Mutations in a minibinder against a DUF2796 domain-containing protein

The target was a DUF2796 domain-containing protein from Gammaproteobacteria.

Target sequence: MRLAFLLASGTLLLSQSIDSLAQQPDTRAHEHGVARLELFTQATELHISFYATGADLLGFEHHPQNQTEIDTVQKTITLLAKADQLFQIEGTSCSLKQHKSSLAEPQQPREAEHHHEHEHSGHTDIEVSYQYSCTTTAAPLRVKVLLFGLFPGLQKINSSWITEQGQSAATLSPKVSQLTLN

Starting binder sequence: SIKARLKRLIEFLEKNYPGDPDFEELYKKFKKLYKKVEEDDDDDDDDDEEIEREYWRLIRELLDMIWEAFERNQ

Predicted structure:
């Protein structure tokens, strides 16, 4: 009954108190040159989602501040709408039903301006999605990813996918830019 | 239909990650969404958009977890 109290003392070593000093920087470092690609197939549907930084797609991550930057955003929106210039799908016949781009959405002037000029708290990761209808997705599909030639800042694309046959992942580069979804 | 898609994904998780603790939370989320869809099996379009958005959020989470598992095995 009394033995339990002897041990309370010694271990305030919890000085895992390292925490406070190194305050996290305002900006989290992005991994520039690296994008994400996600693919999902089911029945006759193929879905492709692409995620990249503004630095890699536009050359900047801030809100456009001059006509050159505004023009760059518009050109990029137009390019991202041309799915057949971004992806070639082989092994079946697909038609694009819809695409959606975070760049093309009316945004976001939330109160962010309120922060004055906090330059870059950008969560300006750009998200684009594409929905295809295909004759079939049961056979192996090959997806040629043309993004590296269009966006020279990209050096690597981390890809993962799900099909009715299974799941897998791969790293793409300018030299290895085709996926086999199987 | 979203209900059929969810059923296939739940079966996919049961087949490919049975009892996997890394995927357990995501599996529960898919099952919760499936149950919501069964209970709201009306043609109410407003709920359909919210359900569709949650569906794709969970798919993205699954695809991220697949990538992370691949990366750990490199």
């Amino acid at each position: 009954m009394r033995l339990a109290f002897l041990l309370a003392s010694g271990t305030l070593l919890l000085s895992q108190s390292i925490d406070s000093l190194a305050q996290q920087p305002d900006t989290r470092a992005h991994e520039h040159g690296v994008a994400r690609l996600e693919l999902f197939t089911q029945a006759t549907e193929l879905h492709i989602s692409f995620y990249a930084t503004g630095a890699d797609l536009l050359g900047f991550e801030h809100h456009p501040q001059n006509q050159t930057e505004i023009d760059t955003v518009q050109k990029t929106i137009t390019l991202l709408a041309k799915a057949d210039q971004l992806f070639q799908i082989e092994g079946t016949s697909c038609s694009l039903k819809q695409h959606k781009s975070s760049l093309a959405e009316p945004q976001q002037p939330r109160e962010a301006e309120h922060h004055h000029e906090h330059e870059h708290s950008g969560h300006t990761d750009i998200e684009v999605s594409y929905q295809y209808s295909c004759t079939t997705t049961a056979a192996p599909l090959r997806v040629k990813v043309l993004l590296f030639g269009l966006f020279p800042g990209l050096q690597k694309i981390n890809s993962s996918w799900i099909t009715e046959q299974g799941q897998s992942a791969a790293t793409l580069s300018p030299k290895v830019s085709q996926l086999t979804l199987n | 239909s979203i209900k059929a898609r969810l059923k296939r994904l739940i079966e996919f998780l049961e087949k490919n990650y049975p009892g996997d603790p890394d995927f357990e939370e995501l599996y529960k989320k898919f099952k919760k969404l499936y149950k919501k869809v069964e209970e709201d099996d009306d043609d109410d379009d407003d709920d359909d958009e919210e359900i569709e958005r949650e569906y794709w959020r969970l798919i993205r989470e699954l695809l991220d977890m697949i990538w992370e598992a691949f990366e750990r095995n490199q």

Every structure and outcome here came from computation, not from laboratory measurement.

1. The first mutant of the binder carried Phe12Arg and Glu71Gln. Phe12, in helix 1, had rested against target Ile162, Gly166 and Gln167, while Glu71, in helix 3, had no stable partner. The pair was predicted to be affinity-preserving, and the starting design remained the incumbent. Arg12 hydrogen-bonded to target Gln167 and the backbone of Thr163 and Glu164, so polar bonds may have compensated for the lost aromatic packing.

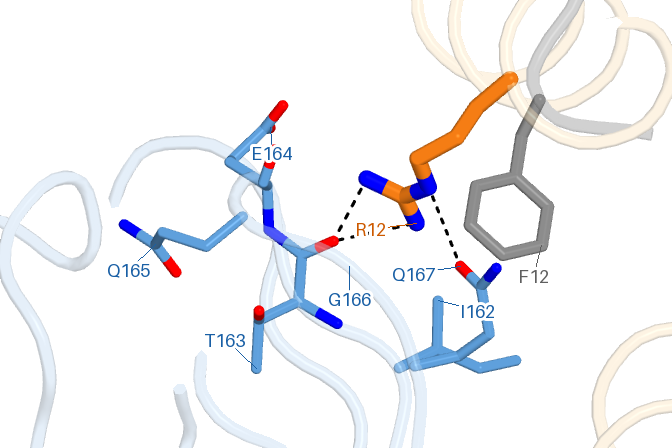
Phe12Arg beside target Ile162 to Gln167, with the old side chain gray, the new one orange and target residues blue. The close-ups each come from a single predicted structure, whose polar contacts are dashed; the text goes by what most predictions agree on, which may be fewer bonds.

2. Arg60Glu and Asp64Glu altered helix 3. Arg60 had touched target Tyr51 and formed a salt bridge with Glu127, and Asp64 had paired with target Arg36. Predicted affinity stayed about level, and the incumbent stood. Glu64 kept its bridge, while Glu60 still met target Tyr51 but lay near the like charges of Glu38 and Glu127. The bridge from position 60 therefore seemed dispensable.

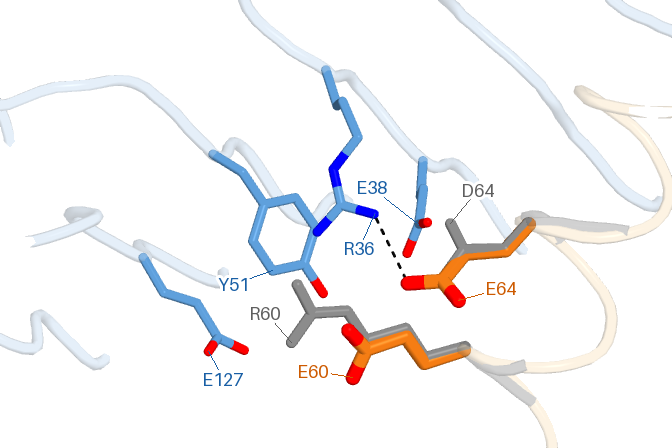
Arg60Glu and Asp64Glu with target Arg36, Glu38, Tyr51 and Glu127.

3. Phe12Asn and Trp67Thr replaced two aromatic residues. Phe12 had lain against target Ile162, Gly166 and Gln167, and Trp67, in helix 3, against target Arg36, Asn158 and Ala169. Modelled binding weakened relative to the incumbent, which was retained. In a shifted pose, Asn12 hydrogen-bonded to the backbone of target Glu164, and Thr67 to target Ser160. These small polar groups probably replaced too little of the rings' contact surface.

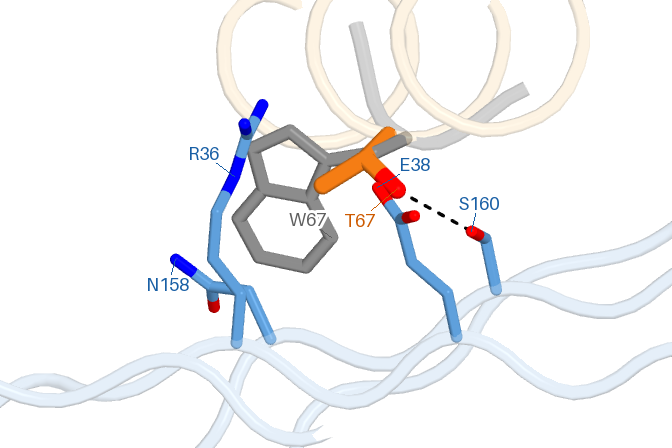
Trp67Thr with target Arg36, Glu38, Asn158 and Ser160, the old binder overlaid on the new pose.

4. Asp64Gly and Phe70Leu changed the helix 3 residues that had, respectively, bridged to target Arg36 and covered target Ala169 and Ala170. Versus the incumbent, the mutant was predicted to bind far worse, and it was dropped. It could not be placed reliably on the target. Glycine cannot form a salt bridge and tends to loosen helices, while leucine lacks a flat ring, so either mutation could have contributed.

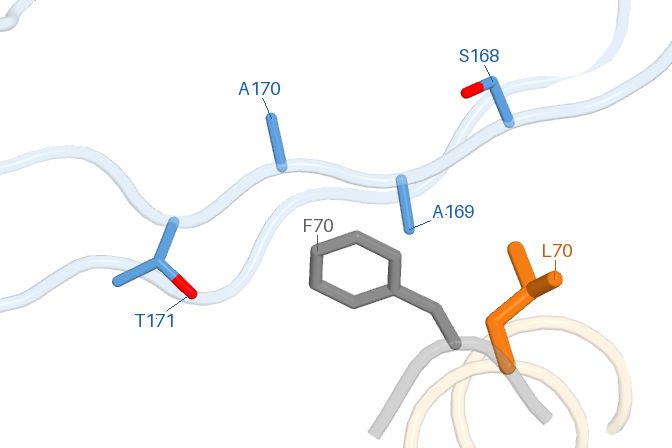
Phe70Leu with target Ser168 to Thr171.

5. Arg5Leu and Tyr17Leu fell in helix 1 and the following loop. Arg5 had touched target Gln42 and paired with Glu45, and Tyr17 had hydrogen-bonded to target Gln167. The mutant was predicted to roughly preserve affinity and was not adopted. The pose shifted, with Leu5 against target Phe40 and Gln42 and Leu17 making no lasting contact. New bonds from binder Arg8 to the backbone of target Thr163 and Glu164 may have offset the losses.

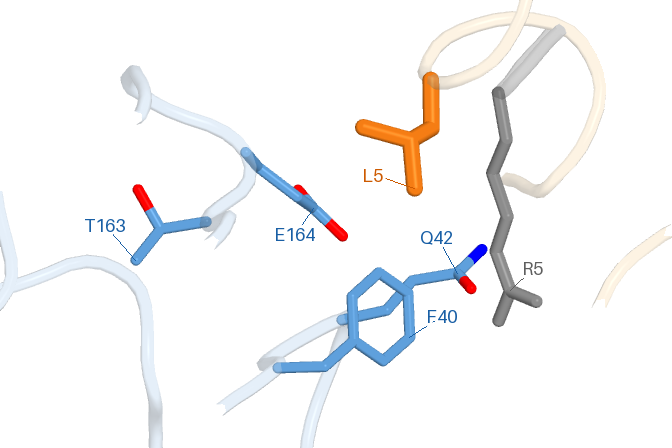
Arg5Leu with target Phe40, Gln42, Thr163 and Glu164, the old binder overlaid on the new pose.

6. Tyr55Val was combined with Trp67Thr in helix 3. Tyr55 had only grazed target Phe40 and Gln42, whereas Trp67 had covered target Arg36, Asn158 and Ala169. The computed verdict was greatly reduced binding, and the incumbent stayed. Val55 held no contact, Thr67 again bonded to target Ser160, and binder Ile66 lost its packing on that serine. Two setbacks cast suspicion on Thr67, although it was never tested alone.

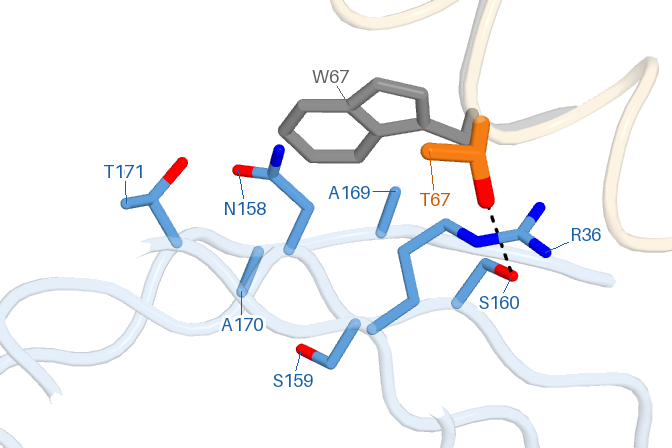
Trp67Thr with target Arg36, Asn158, Ser160 and Ala169.

7. Leu9Gln accompanied Phe12Arg in helix 1. Leu9 had leaned on target Phe40, and Phe12 on target Ile162, Gly166 and Gln167. The pair was predicted to be affinity-enhancing, and the mutant became the incumbent. Gln9 made only glancing contact, while Arg12 bonded to the backbone of target Thr163. Binder Tyr55 and Arg60 gained hydrogen bonds to target Gln42 and Tyr51, respectively. Because Phe12Arg had brought no gain in mutant 1, Gln9 may have helped the helices settle, but neither mutation was isolated.

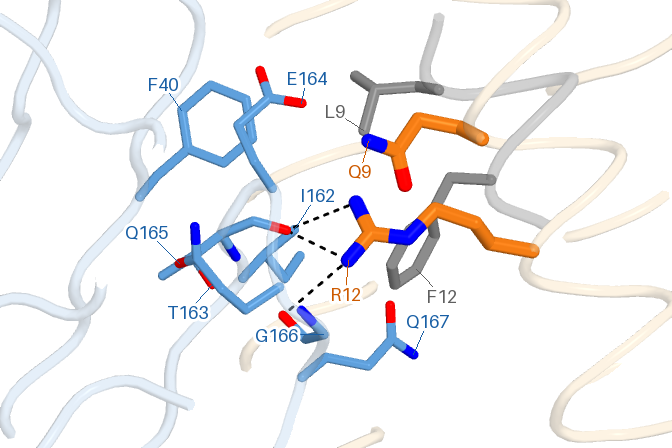
Phe12Arg and Leu9Gln with target Phe40 and Ile162 to Gln167.

8. Leu62Pro and Leu63Gln lay in the middle of helix 3. Both leucines had touched target Ile162, and Leu63 had also met target Glu38, Ser160 and Trp161. Predicted affinity fell sharply, and the mutant was discarded. No trustworthy pose emerged. Proline interrupts helical hydrogen bonding and glutamine puts an amide where hydrocarbon had packed, so either could have disrupted this patch.

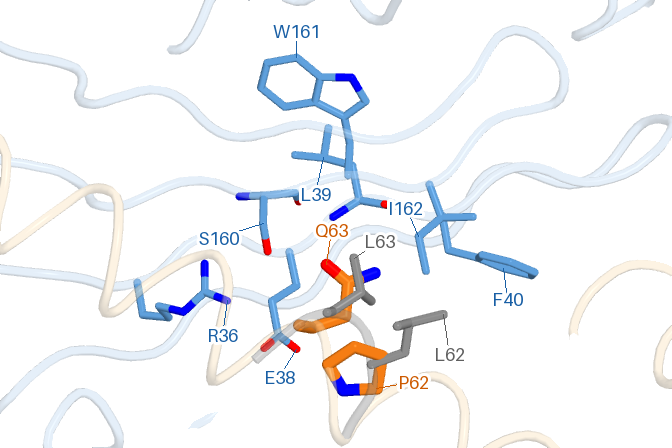
Leu63Gln and Leu62Pro laid onto the earlier pose, with target Glu38 to Phe40 and Ser160 to Ile162.

9. Tyr55Leu was paired with Leu63Tyr. In the incumbent, Tyr55 had touched target Phe40 and bonded to Gln42, while Leu63 had spanned target Glu38 and Ser160 to Ile162. Modelled binding was much weakened, and the incumbent held. Tyr63 reached the backbone of target Leu39 and Phe40 with hydrogen bonds, but Leu55 had no stable partner and binder Ile59 lost contact with target Phe40. The larger ring may have displaced neighbouring packing, or the loss of Tyr55, shared with mutant 6, may have been responsible.

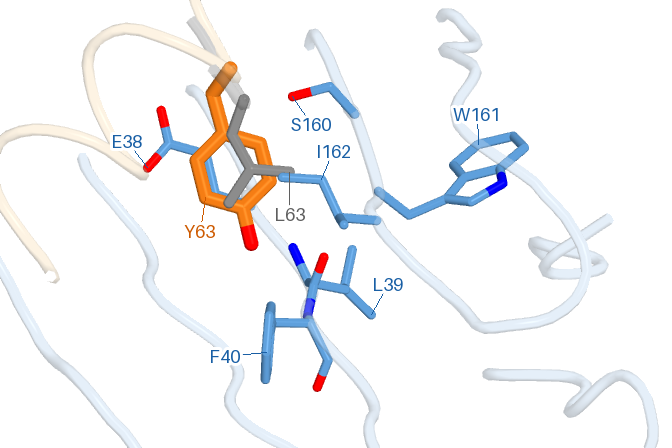
Leu63Tyr with target Glu38 to Phe40 and Ser160 to Ile162.

10. Leu62Gln and Met65Leu changed one helix 3 residue that had touched target Ile162 and another with no persistent contact. The computed verdict was essentially unchanged binding, so neither was carried forward. Gln62 kept that packing and added a hydrogen bond to target Gln167, while Leu65 stayed unengaged. Position 62 apparently tolerated a polar side chain compatible with a helix.

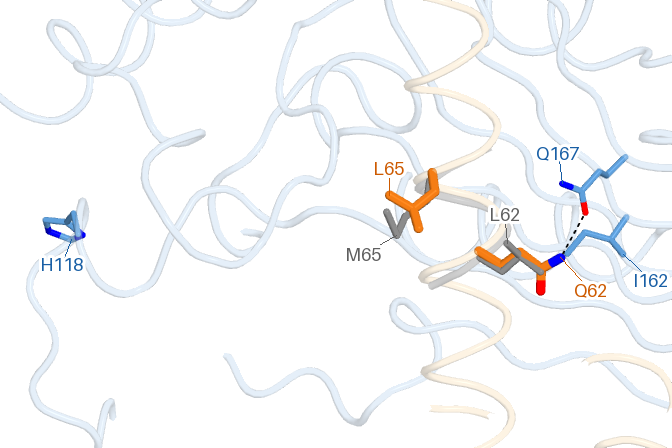
Leu62Gln and Met65Leu with target His118, Ile162 and Gln167.

11. Trp56Ile and Trp67Gln replaced both tryptophans of helix 3. Trp56 had lain on target Phe40 and His47, and Trp67 on target Arg36, Asn158 and Ala169. Compared with the incumbent, the mutant was predicted to enhance affinity, and it took over. Ile56 still met target Phe40. Gln67 fitted against target Arg36 and Asn158 to Ser160, hydrogen-bonding to Ser160 and the backbone of Leu37 and Asn158. Its amide, both donor and acceptor, plausibly linked two strands that the shorter threonine could not span, although Ile56 may have shared the credit.

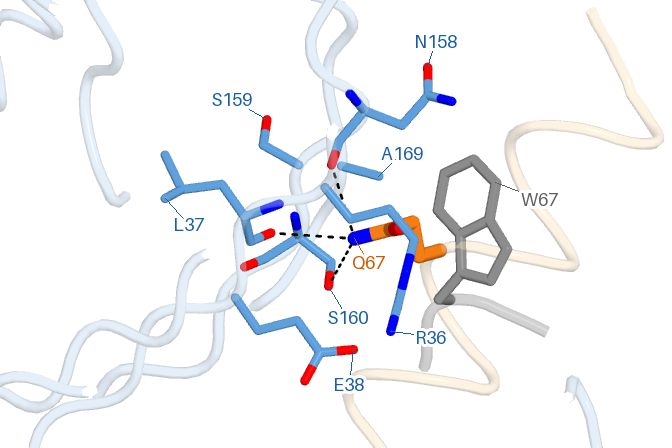
Trp67Gln with target Arg36 to Glu38 and Asn158 to Ser160.

12. Leu63Val and Phe70Ile introduced beta-branched side chains. Leu63 had nestled against target Glu38 to Phe40 and Ser160 to Ile162, and Phe70 against target Ala169 and Ala170. Versus the incumbent, the mutant was expected to bind far worse, and it was set aside. Its placement was too uncertain to assign contacts. Valine may have been too short, or isoleucine a poor substitute for a flat ring.

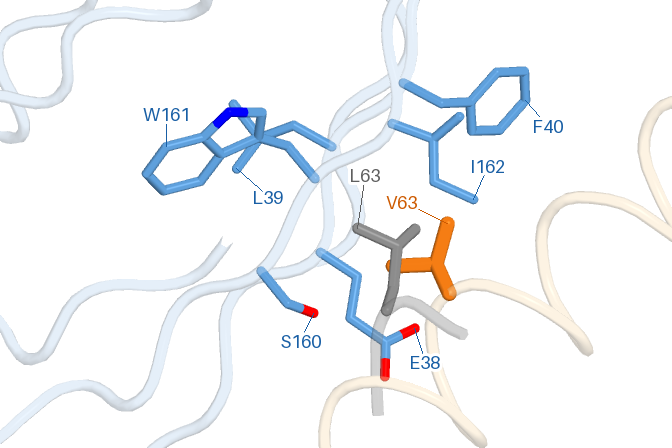
Leu63Val with target Glu38 to Phe40 and Ser160 to Ile162.

13. Leu13Ile came with Phe70His. Leu13, in helix 1, had no regular target partner, while Phe70 had covered target Ala169 and Ala170. The pair was predicted to be affinity-preserving, leaving the incumbent in place. Ile13 remained unengaged, and His70 covered the same alanines. Beside mutants 4 and 12, this suggested a preference for a planar ring, though both had carried another potentially damaging mutation.

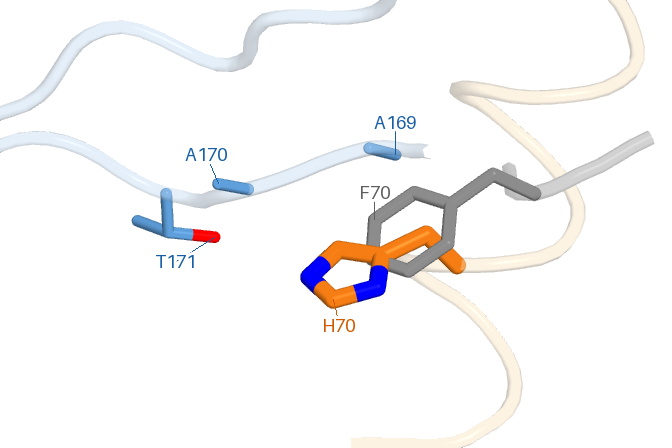
Phe70His with target Ala169, Ala170 and Thr171.

14. Glu52Lys reversed a charge in helix 3, and Gln74Asn shortened the terminal side chain. Glu52 had bonded to target Gln42, and Gln74 had no lasting contact. Predicted affinity was flat, and the incumbent remained. Lys52 formed a salt bridge with target Glu45, while binder Arg5 lost its hold on target Gln42, in what was probably an even exchange.

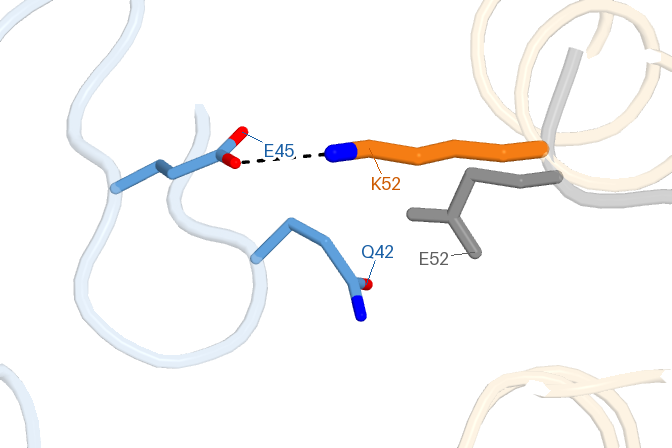
Glu52Lys with target Gln42 and Glu45.

15. Asn16Asp and Glu71Gln exchanged amide and acid groups. Asn16, in helix 1, had brushed target Gln167, and Glu71 had bonded to target Asn158. Modelled binding was about unchanged relative to the incumbent, which was kept. Gln71 retained that bond and added one to target Thr171, but binder Arg12 lost its bond to target Gln167. Charge seemed to matter little at these positions, unless the effects cancelled.

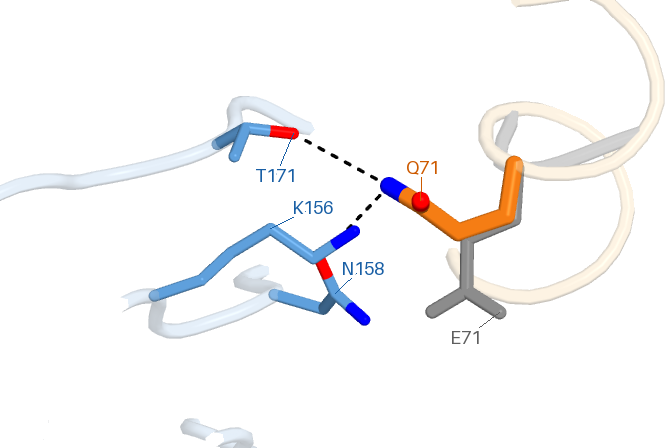
Glu71Gln with target Lys156, Asn158 and Thr171.

16. Arg8Leu and Glu61Asn each neutralised a charge. Arg8, in helix 1, had formed a salt bridge with target Glu164, and Glu61, in helix 3, had touched target His118. The mutant was predicted to bind about as well as the incumbent and did not replace it. Neither new residue held a contact, which implied that these interactions with target loops contributed little.

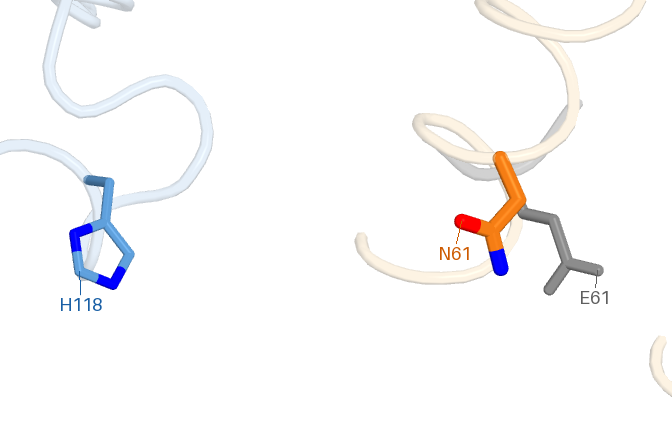
Glu61Asn with target His118.

17. Gln9Glu and Arg12Tyr revisited helix 1. Gln9 had skimmed target Ile162 and Gln167, while Arg12 had bonded to target Gln167 and the backbone of Thr163 and Glu164. Compared with the incumbent, the pair was predicted to reduce affinity and was not kept. The pose shifted, with Glu9 bonding to target Gln167 and Tyr12 resting against it. The lost backbone bonds offered a likely reason, since tyrosine lacks arginine's array of donors, but the new charge could also have mattered.

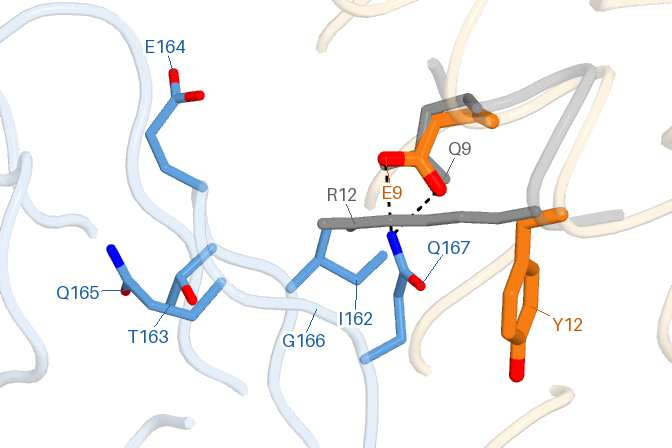
Arg12Tyr and Gln9Glu with target Ile162 to Gln167.

18. Arg12Gly was combined with Ile59Thr. Arg12 had engaged target Thr163, Glu164, Gly166 and Gln167, and Ile59, in helix 3, had packed against target Phe40 and Ile162. The computed verdict was greatly reduced binding, and the incumbent stood. Gly12 scarcely reached target Gln167, and Thr59 retained only target Phe40. Lost hydrogen bonds, thinner hydrophobic packing and a more flexible helix 1 may all have contributed.

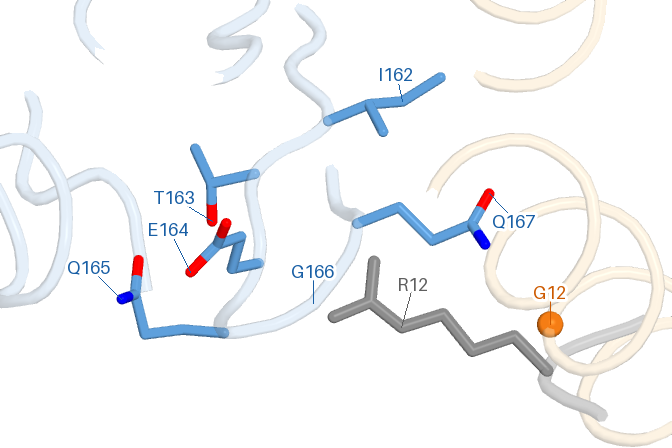
Arg12Gly with target Ile162 to Gln167.

The best design overall was mutant 11, which carried Leu9Gln, Phe12Arg, Trp56Ile and Trp67Gln. It was predicted to bind better than the starting design, and its interface was modelled with confidence.

Final binder sequence: SIKARLKRQIERLEKNYPGDPDFEELYKKFKKLYKKVEEDDDDDDDDDEEIEREYIRLIRELLDMIQEAFERNQ

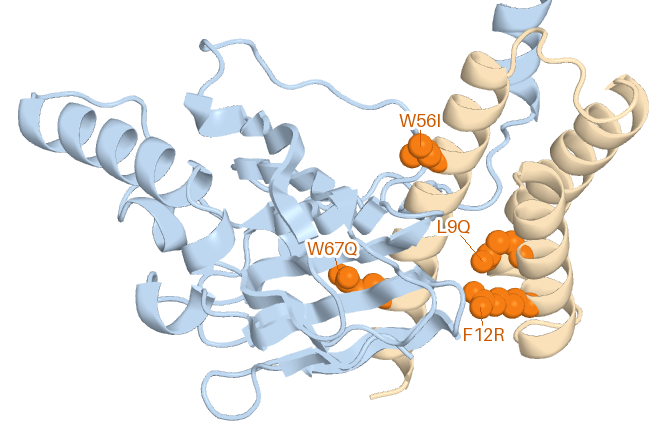
The final complex, with the target pale blue, the binder pale orange and side chains that differ from the start as orange spheres.

The predictions favored a binder that laid helix 3 across the target's strands, with aliphatic side chains at positions 56, 59, 63 and 66 covering the patch around target Phe40 and Ile162. Around that core they favored long polar side chains able to reach target backbone: Gln67 at target Leu37 and Asn158, which arrived with Ile56, and Arg12 at target Thr163 and Glu164, which arrived with Gln9. They were also consistent with keeping binder Tyr55, an acid at 64 opposite target Arg36, and a flat ring at 70 over target Ala169 and Ala170. The binder's charges at 5, 8, 52, 60, 61 and 71 appeared replaceable.

The predictions disfavored mutants that replaced binder Leu63 or Tyr55, put threonine at 59 or 67, traded Arg12 for tyrosine, or introduced glycine or proline into the contacting helices. Because every mutant carried two mutations, each preference for a single position remained an inference.